The target is dihydrofolate reductase from Holdemania.

Target sequence: MEITMIAALDEVGGLGKAGRMPWHCPADLRQFQAYTMGKPLLMGRKTAEPLRRRLLGRQLIIQSRTMKDPDFPVVRTVNEALAWMAARPEFDELVIGGGGEIYALWLPYAAHLRISRIAGRFDCDTFFPKWDPQEWICRKQSEEDGFLLEEWDRTKL

Starting minibinder: MSKRKEAVKKLYEKFLKWLKENGKEDVKVTLEEFEELLENIGQYAREENGEELLVELMYRLPGEGYVGPLRDFLKENPEVIEKAKEIFK

Folding the sequences together gives this model.
């Protein structure tokens, strides 16, 4: 079972400004949709709560210490999310969609980073967690319409 | 003040009134912050499958501060999205 974190970042690792992405990159949003379709997608409560009825084709998992929801799986911890995945062998990948606190929580467990690198600096106030370049290798870079897609794998010992 | 700035200010005042009516006066947002977000919304709304892209936008970053209330405001006032498309085309 693979754990992949998917994010769009500016050149200095910025995720957002005032709760939003400050860049305009429709191709990245289309790539996000295409990659996450048919997969479990884990997000924090604030990201997921208002959009739950628009989860067409994706299995939303909400991570929250306090939220209760009868219609969606809510996990409180990483171990609860892993148990949820273990009970469902038809899924072989868990995708982590953020926000910033969720990325920081999941980085120690992730084997893959799927990064949309947006050219420029956007004066962000929220940042992706720094990862150790000695623990990760960028195995592929693809030029897309308006972003560079970086695919990172955690190195094996 | 440009015609664009006047149109944006009118929508901003509508949003501030909505915040008050919904007990959210403690939400702080400047006209400039509101304009930046409204422009972003208008740009995506004009794209091919713009409604779908706006949903995907909400998946990528959680709403903080005024963004959550603004999203609720837009759900209750969908004509504001259409005005944003015209203002920022």
């Amino acid at each position: 079972m693979e754990i992949t974190m998917i994010a769009a970042l500016d050149e200095v690792g910025g995720l957002g400004k005032a709760g939003r992405m400050p860049w305009h990159c429709p191709a990245d949003l289309r790539q996000f949709q295409a990659y996450t379709m048919g997969k479990p997608l884990l997000m924090g409560r604030k990201t997921a709560e208002p959009l739950r009825r628009r989860l067409l084709g994706r299995q939303l998992i909400i991570q929250s210490r306090t939220m209760k929801d009868p219609d969606f799986p809510v996990v409180r911890t990483v171990n609860e999310a892993l148990a949820w995945m273990a009970a469902r062998p038809e899924f072989d990948e868990l995708v982590i969609g953020g926000g910033g606190e969720i990325y920081a929580l999941w980085l120690p467990y992730a084997a893959h980073l799927r990064i949309s690198r947006i050219a420029g600096r956007f004066d962000c106030d929220t940042f992706f967690p720094k990862w150790d370049p000695q623990e990760w290798i960028c195995r592929k870079q693809s030029e897309e319409d308006g972003f560079l897609l970086e695919e990172w794998d955690r190195t094996k010992l | 003040m440009s015609k664009r700035k006047e149109a944006v200010k009118k929508l901003y005042e509508k949003f501030l009134k909505w915040l008050k009516e919904n007990g959210k006066e403690d939400v702080k947002v400047t006209l400039e912050e509101f304009e930046e977000l409204l422009e972003n919304i208008g740009q995506y709304a004009r794209e091919e499958n713009g409604e779908e892209l706006l949903v995907e936008l909400m998946y990528r970053l959680p709403g903080e501060g005024y963004v959550g209330p603004l999203r609720d405001f837009l759900k209750e006032n969908p004509e504001v999205i259409e005005k944003a498309k015209e203002i920022f085309k």

All structures and effects on binding are computer predictions, not measurements.

## Round 1: Y44D/M58Q/E64N

Y44D/M58Q/E64N scores far below the starting design, which remains the parent sequence. In the parent, binder Tyr44 on helix 2 lies against target His24, Cys25, Pro26 and Leu29 and hydrogen-bonds to the Cys25 backbone. Binder Glu64 forms a salt bridge with target Lys46, while binder Met58 has no steady partner. The variant cannot be placed reliably on the target. Losing the tyrosine is a plausible cause, but three mutations share the result.

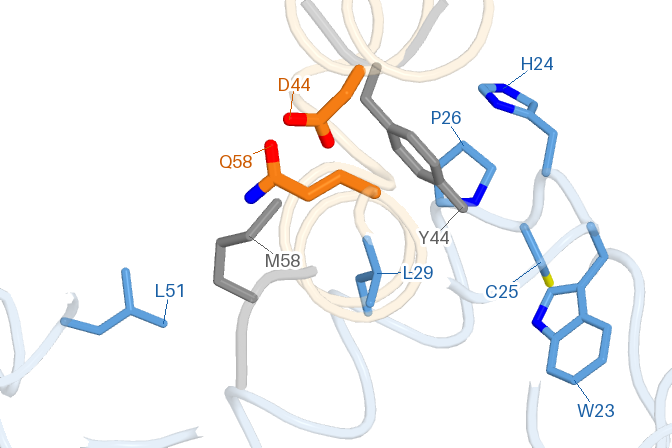
Y44D and M58Q laid onto the parent's pose near target His24, Pro26 and Leu51, with old side chains gray, new ones orange and target residues blue. Here and below, any dashes link polar atoms that lie close in one sampled model; the description keeps to bonds found in a majority of the models.

## Round 2: L37V/Y59F/L61F

L37V/Y59F/L61F scores about level with the parent sequence and is not kept. Valine at binder position 37 still meets target Arg20. On helix 3, binder Phe59 retains target Phe32 and Leu51 but exchanges Met43 and Leu55 for Leu56 and Leu60. In the following loop, binder Leu61 rests on target Gly19, Arg20 and Met21, whereas phenylalanine only grazes Gly19. These sites seem to tolerate some hydrophobic reshaping.

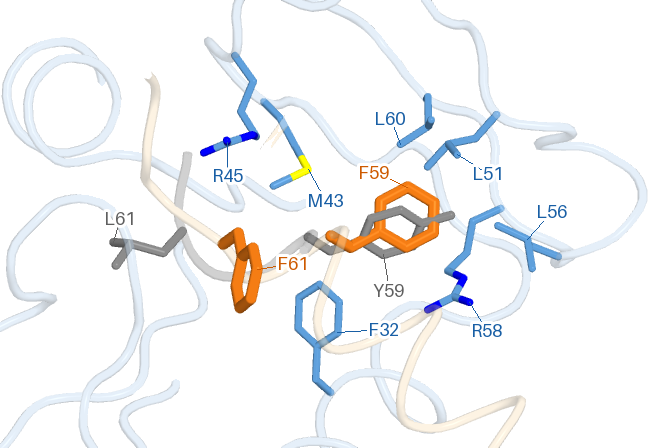
Y59F and L61F, with target residues including Phe32, Met43 and Leu51.

## Round 3: Y44F/E47M/G63Y

Y44F/E47M/G63Y is expected to reduce affinity sharply, and no dependable binding mode emerges. Phenylalanine keeps the ring of binder Tyr44 but lacks its hydrogen-bonding hydroxyl. Methionine cannot reproduce binder Glu47's salt bridge to target Arg30, and tyrosine adds bulk at binder Gly63, a loop residue with no steady contact. Any of these could matter.

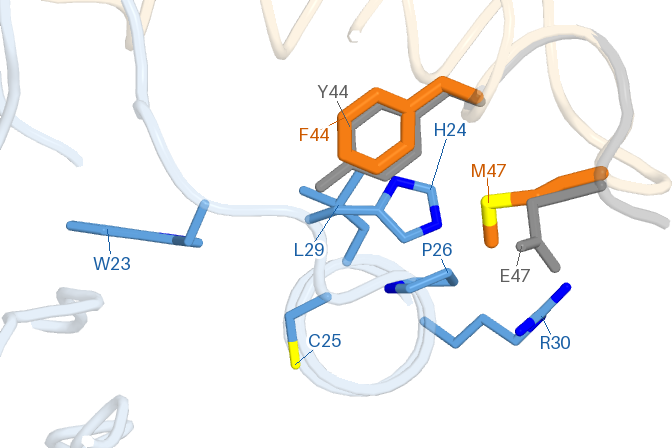
Y44F and E47M overlaid on the parent's pose beside target His24, Cys25 and Arg30.

## Round 4: E48A/E52Q/L53A

E48A/E52Q/L53A also scores far below the parent sequence. In the parent, binder Leu53 on helix 3 sits against target Leu29 and Arg30, binder Glu52 hydrogen-bonds to target Gln33, and the backbone of binder Glu48 bonds to target Arg30. The variant's placement is uncertain, but it may suffer from a smaller hydrophobic surface, less negative charge near that arginine, or both.

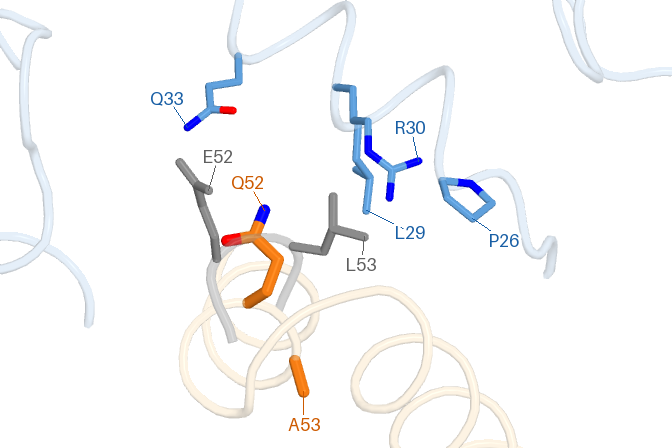
L53A and E52Q overlaid on the parent's pose near target Leu29, Arg30 and Gln33.

## Round 5: Y44E

On its own, Y44E is expected to reduce affinity greatly. The complex can no longer be modelled with confidence, so binder position 44 matters by itself. A charged glutamate is probably a poor substitute for a broad ring against target Pro26 and Leu29.

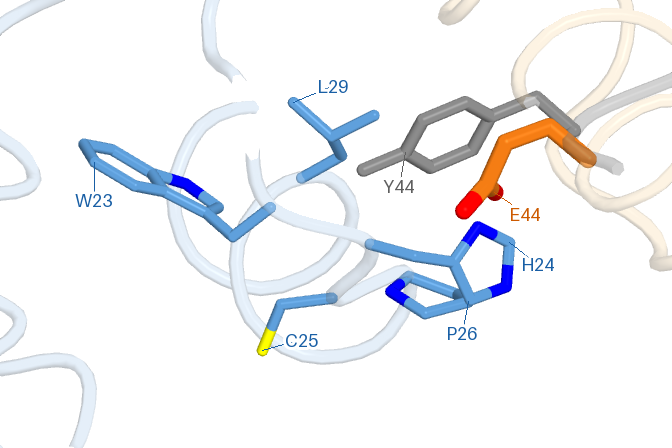
Y44E superimposed on the parent's pose, with target Trp23 through Pro26 and Leu29.

## Round 6: R71F

R71F scores far above the parent sequence and takes its place. Binder Arg71, on helix 4, only brushes target Lys46, while the new Phe71 hydrogen-bonds through its backbone to target Arg54. Binder Met58 now reaches that arginine too. A backbone bond needs no aromatic ring, so the benefit may come from removing a positive charge near a positive patch, or from a shift in how the helix sits.

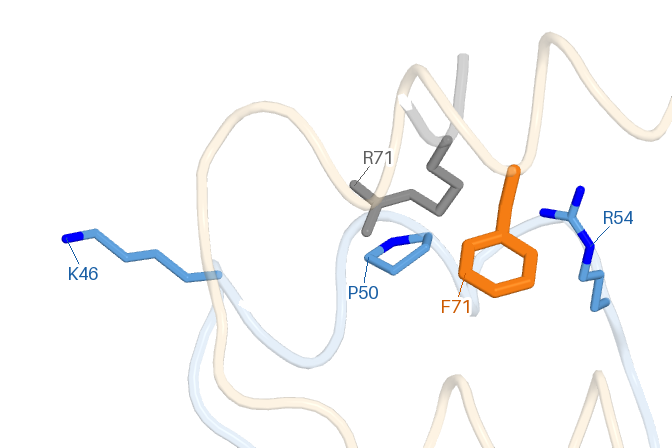
R71F with target Lys46, Pro50 and Arg54.

## Round 7: L53A/M58L

Against the new parent sequence, L53A/M58L is expected to reduce affinity steeply. The parent's Leu53 covers target Leu29 and Arg30, and its Met58 touches target Pro50, Leu51 and Arg54. The variant has no trustworthy pose. This is the second large drop involving L53A, which casts suspicion on it without isolating it.

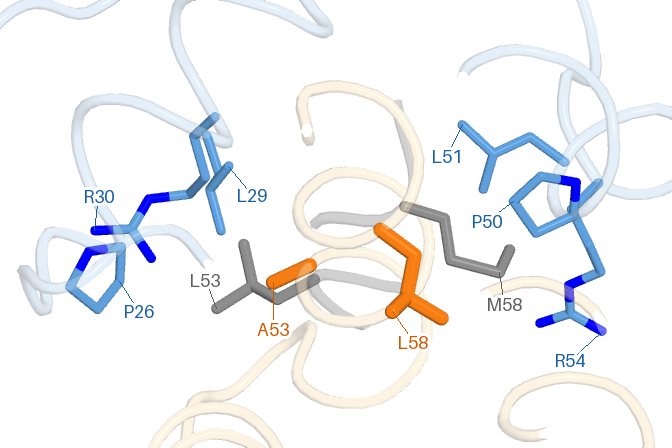
M58L and L53A with target Leu29, Arg30, Pro50 and Leu51.

## Round 8: L61S/K75E

L61S/K75E scores above the parent sequence, and both mutations carry forward. Binder Ser61 gives up leucine's packing against target Arg20 and only skims Gly19, Met21 and Thr47. Binder residue 75 stays at the edge of target Arg53 and Arg54, where a negative charge should be more welcome than a positive one. Binder Asn40 and Gln43 also gain hydrogen bonds to target His24. Neither mutation can take sole credit.

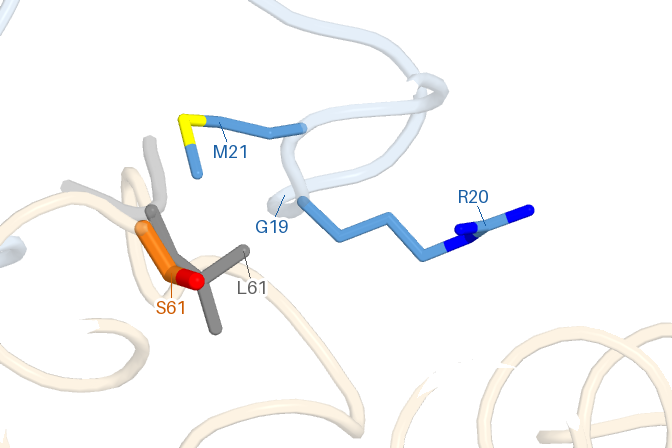
L61S beside target Gly19, Arg20 and Met21.

## Round 9: Q43T/R60V

With Q43T/R60V, the design scores far below the parent sequence. Binder Thr43 preserves glutamine's hydrogen bond to target His24. Binder Arg60, on helix 3, reaches among target Ala7, Met21, Leu29 and Phe32 and forms a salt bridge with Asp28. Valine keeps much of that packing but loses Ala7 and the salt bridge, making the missing reach and charge the likelier cause.

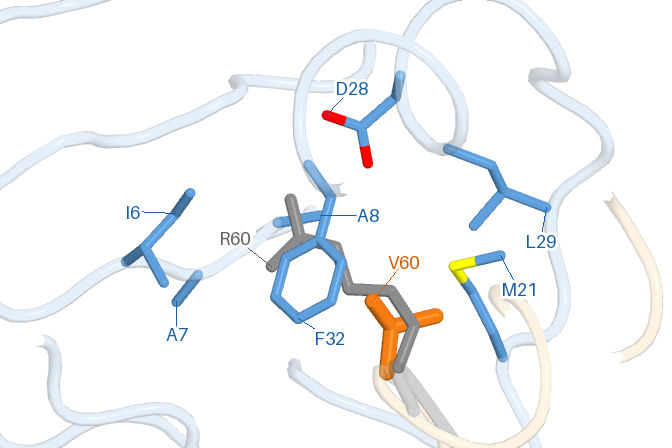
R60V among target Ala7, Met21, Asp28 and Phe32.

## Round 10: L57N

The single mutation L57N is expected to reduce affinity substantially. Both side chains at this helix 3 position touch target Leu29, so the contacts explain little. A polar amide may be costly in a hydrophobic spot, or asparagine may destabilize the binder's helix.

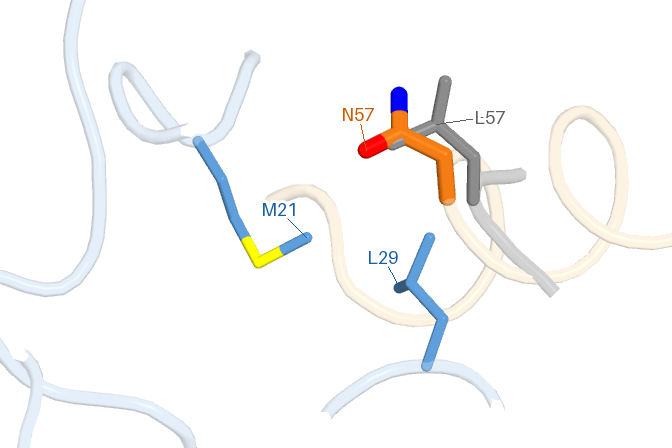
L57N next to target Met21 and Leu29.

## Round 11: Y44R/E56Y/E64R

Y44R/E56Y/E64R scores far below the parent sequence and yields no reliable complex. Binder Glu56 ordinarily hydrogen-bonds to target Gln33 and forms a salt bridge with target Arg58, a charge pairing tyrosine cannot supply. E64R puts a positive charge where the parent touches target Lys46. Because binder Tyr44 is also replaced, the individual costs are unknown.

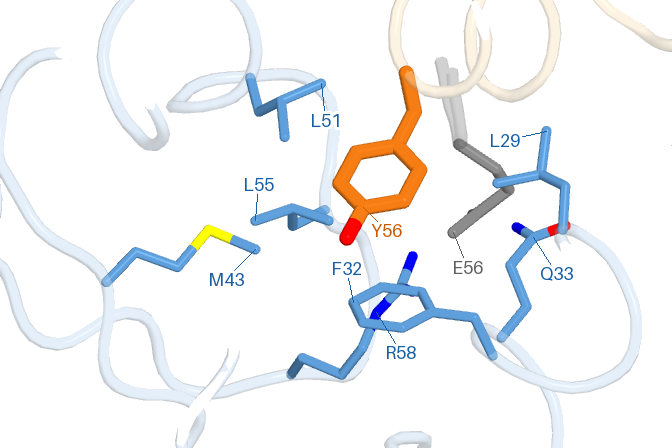
E56Y with target Leu29, Gln33 and Arg58.

## Round 12: S61M/Y66F

S61M/Y66F is expected to reduce affinity, so the parent sequence stays. Binder Met61 restores packing against target Arg20, while binder Phe66 loses tyrosine's faint contact with target Ala18. Hydrogen bonds from binder Pro62 to target Thr47 and from binder Asn40 to target His24 also disappear. Those losses may outweigh the gains, which include a salt bridge between binder Asp72 and target Arg54.

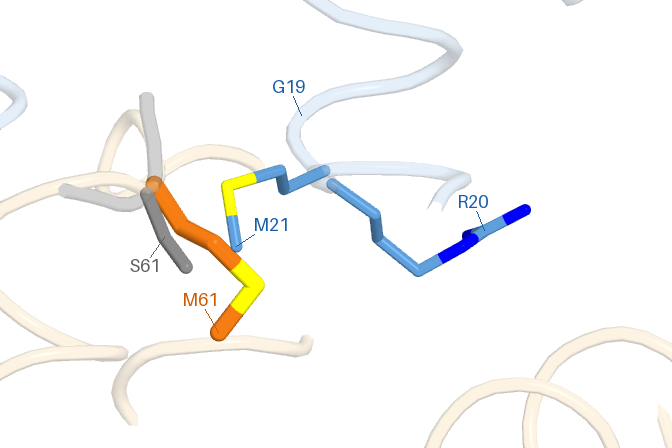
S61M near target Gly19, Arg20 and Met21.

## Round 13: N40S/M58L/Y59A

N40S/M58L/Y59A is expected to enhance affinity and becomes the parent sequence. Binder Ser40 drops the hydrogen bond to target His24. Binder Leu58 settles against target Pro50 and Leu51, where methionine met Arg54. Binder Ala59 keeps target Phe32 and Leu51 but gives up tyrosine's contacts with Leu41, Met43 and Arg58. A smaller residue might let helix 3 seat better, though the effects cannot be separated. M58L's presence here strengthens the case against L53A in round 7.

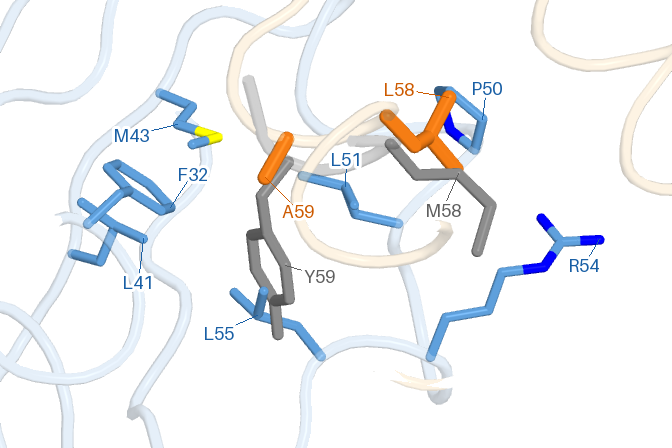
Y59A and M58L with target Phe32, Met43, Pro50 and Leu51.

## Round 14: E75D

E75D leaves predicted affinity essentially unchanged and is not adopted. Binder Glu75 by now forms a salt bridge with target Arg54, and aspartate does the same. Charge appears to matter more than length here.

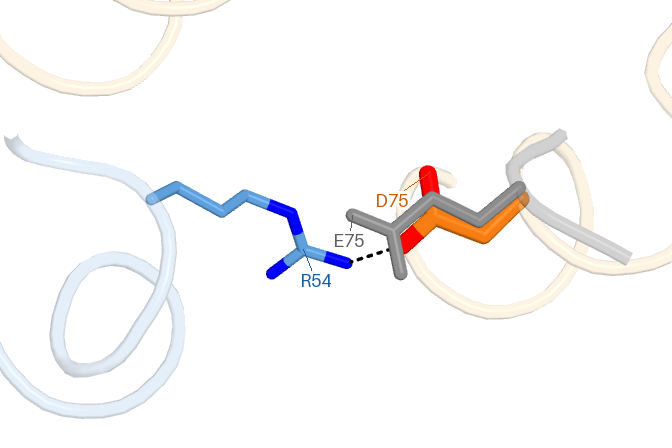
E75D beside target Arg54.

## Round 15: E33N/S61L

E33N/S61L scores on a par with the parent sequence, which is retained. Asparagine loosens binder Glu33's contact with target Ala18. Binder Leu61 fits against target Arg20 and Met21 more closely than serine does, but its loop loses backbone hydrogen bonds to target Thr47 and Gly19. The changes may cancel out.

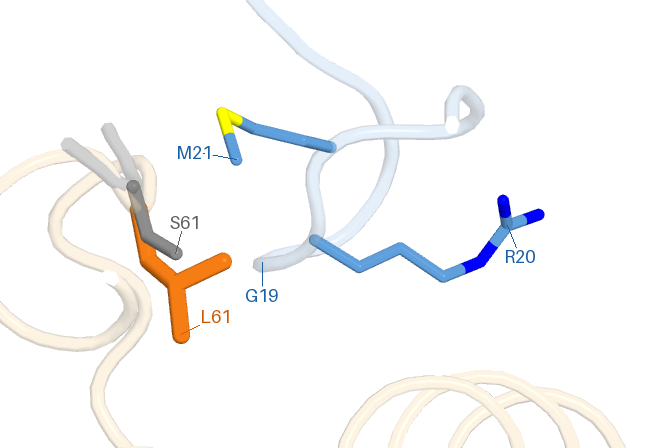
S61L with target Gly19, Arg20 and Met21.

## Round 16: Q43E/P62T

Q43E/P62T makes little difference to expected affinity and is set aside. Binder residue 43 remains marginal to target His24. Binder Pro62 contacts target Gly16, Gly19, Arg20 and Thr47, whereas threonine meets Leu15 and Thr126 and hydrogen-bonds to Gly19. Binder Gly63 loses its own bond to that glycine, suggesting an even trade.

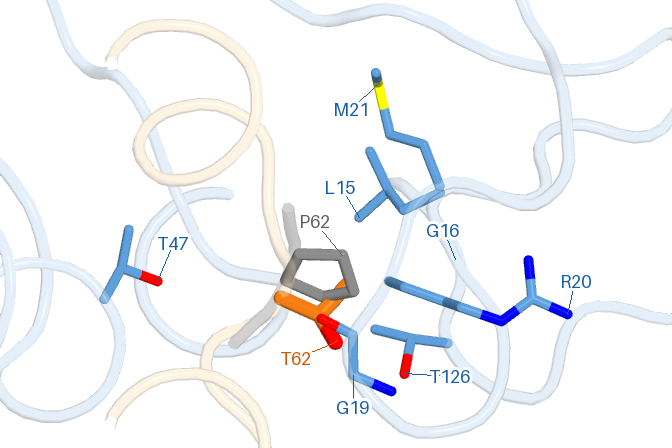
P62T among target Leu15, Gly19, Thr47 and Thr126.

## Round 17: Q43Y

Q43Y scores about the same as the parent sequence and is not carried forward. Where glutamine hardly reaches target His24, tyrosine lies against both His24 and Pro26. Binder Glu39 and Ser40 gain hydrogen bonds to that histidine, while binder Gly63 loses its bond to target Gly19. Added contacts do not guarantee better predicted binding.

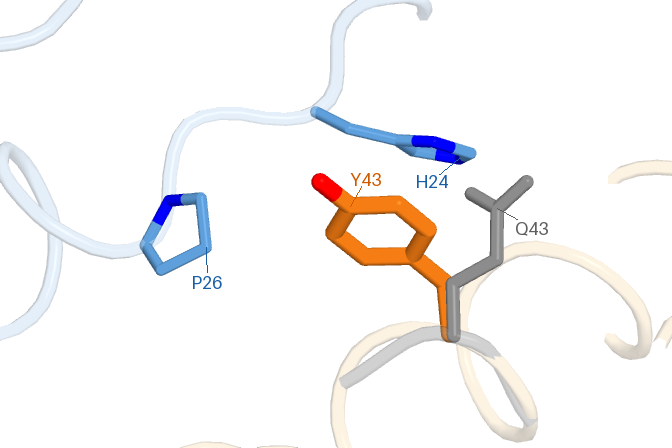
Q43Y beside target His24 and Pro26.

## What the target wants

The best design is the round 13 variant. It carries N40S/M58L/Y59A/L61S/R71F/K75E, scores far above the start and has a confidently predicted interface.

Final sequence: MSKRKEAVKKLYEKFLKWLKENGKEDVKVTLEEFEELLESIGQYAREENGEELLVELLARSPGEGYVGPLFDFLEENPEVIEKAKEIFK

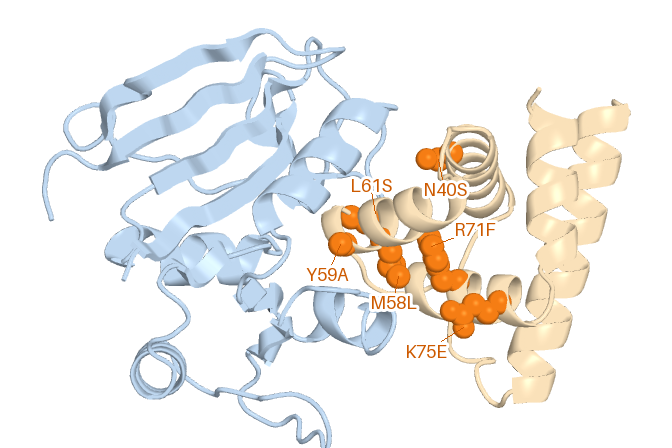
The final complex, with the target pale blue, the binder pale orange and side chains that differ from the start as orange spheres.

The predictions favor tyrosine at binder position 44, against the target's His24 to Leu29 stretch, and arginine at 60, reaching target Asp28. They favor leucines at binder positions 53 and 57, and acidic residues at 47 and 56 to pair with target Arg30 and Arg58. Of these, only 44 and 57 are tested by single mutations.

On binder helix 4, the predictions favor phenylalanine over arginine at 71, and either acidic residue at 75 facing target Arg54. Binder Leu58 and Ala59 together suit the hydrophobic surface around target Phe32, Pro50 and Leu51. Binder positions 43, 61 and 62 look more permissive, with no evident reward for extra bulk.

The changes to avoid, by these predictions, are a charge at binder position 44, a polar residue such as asparagine at 57, short side chains at 53 or 60, and positive charge facing target Lys46, Arg53 and Arg54.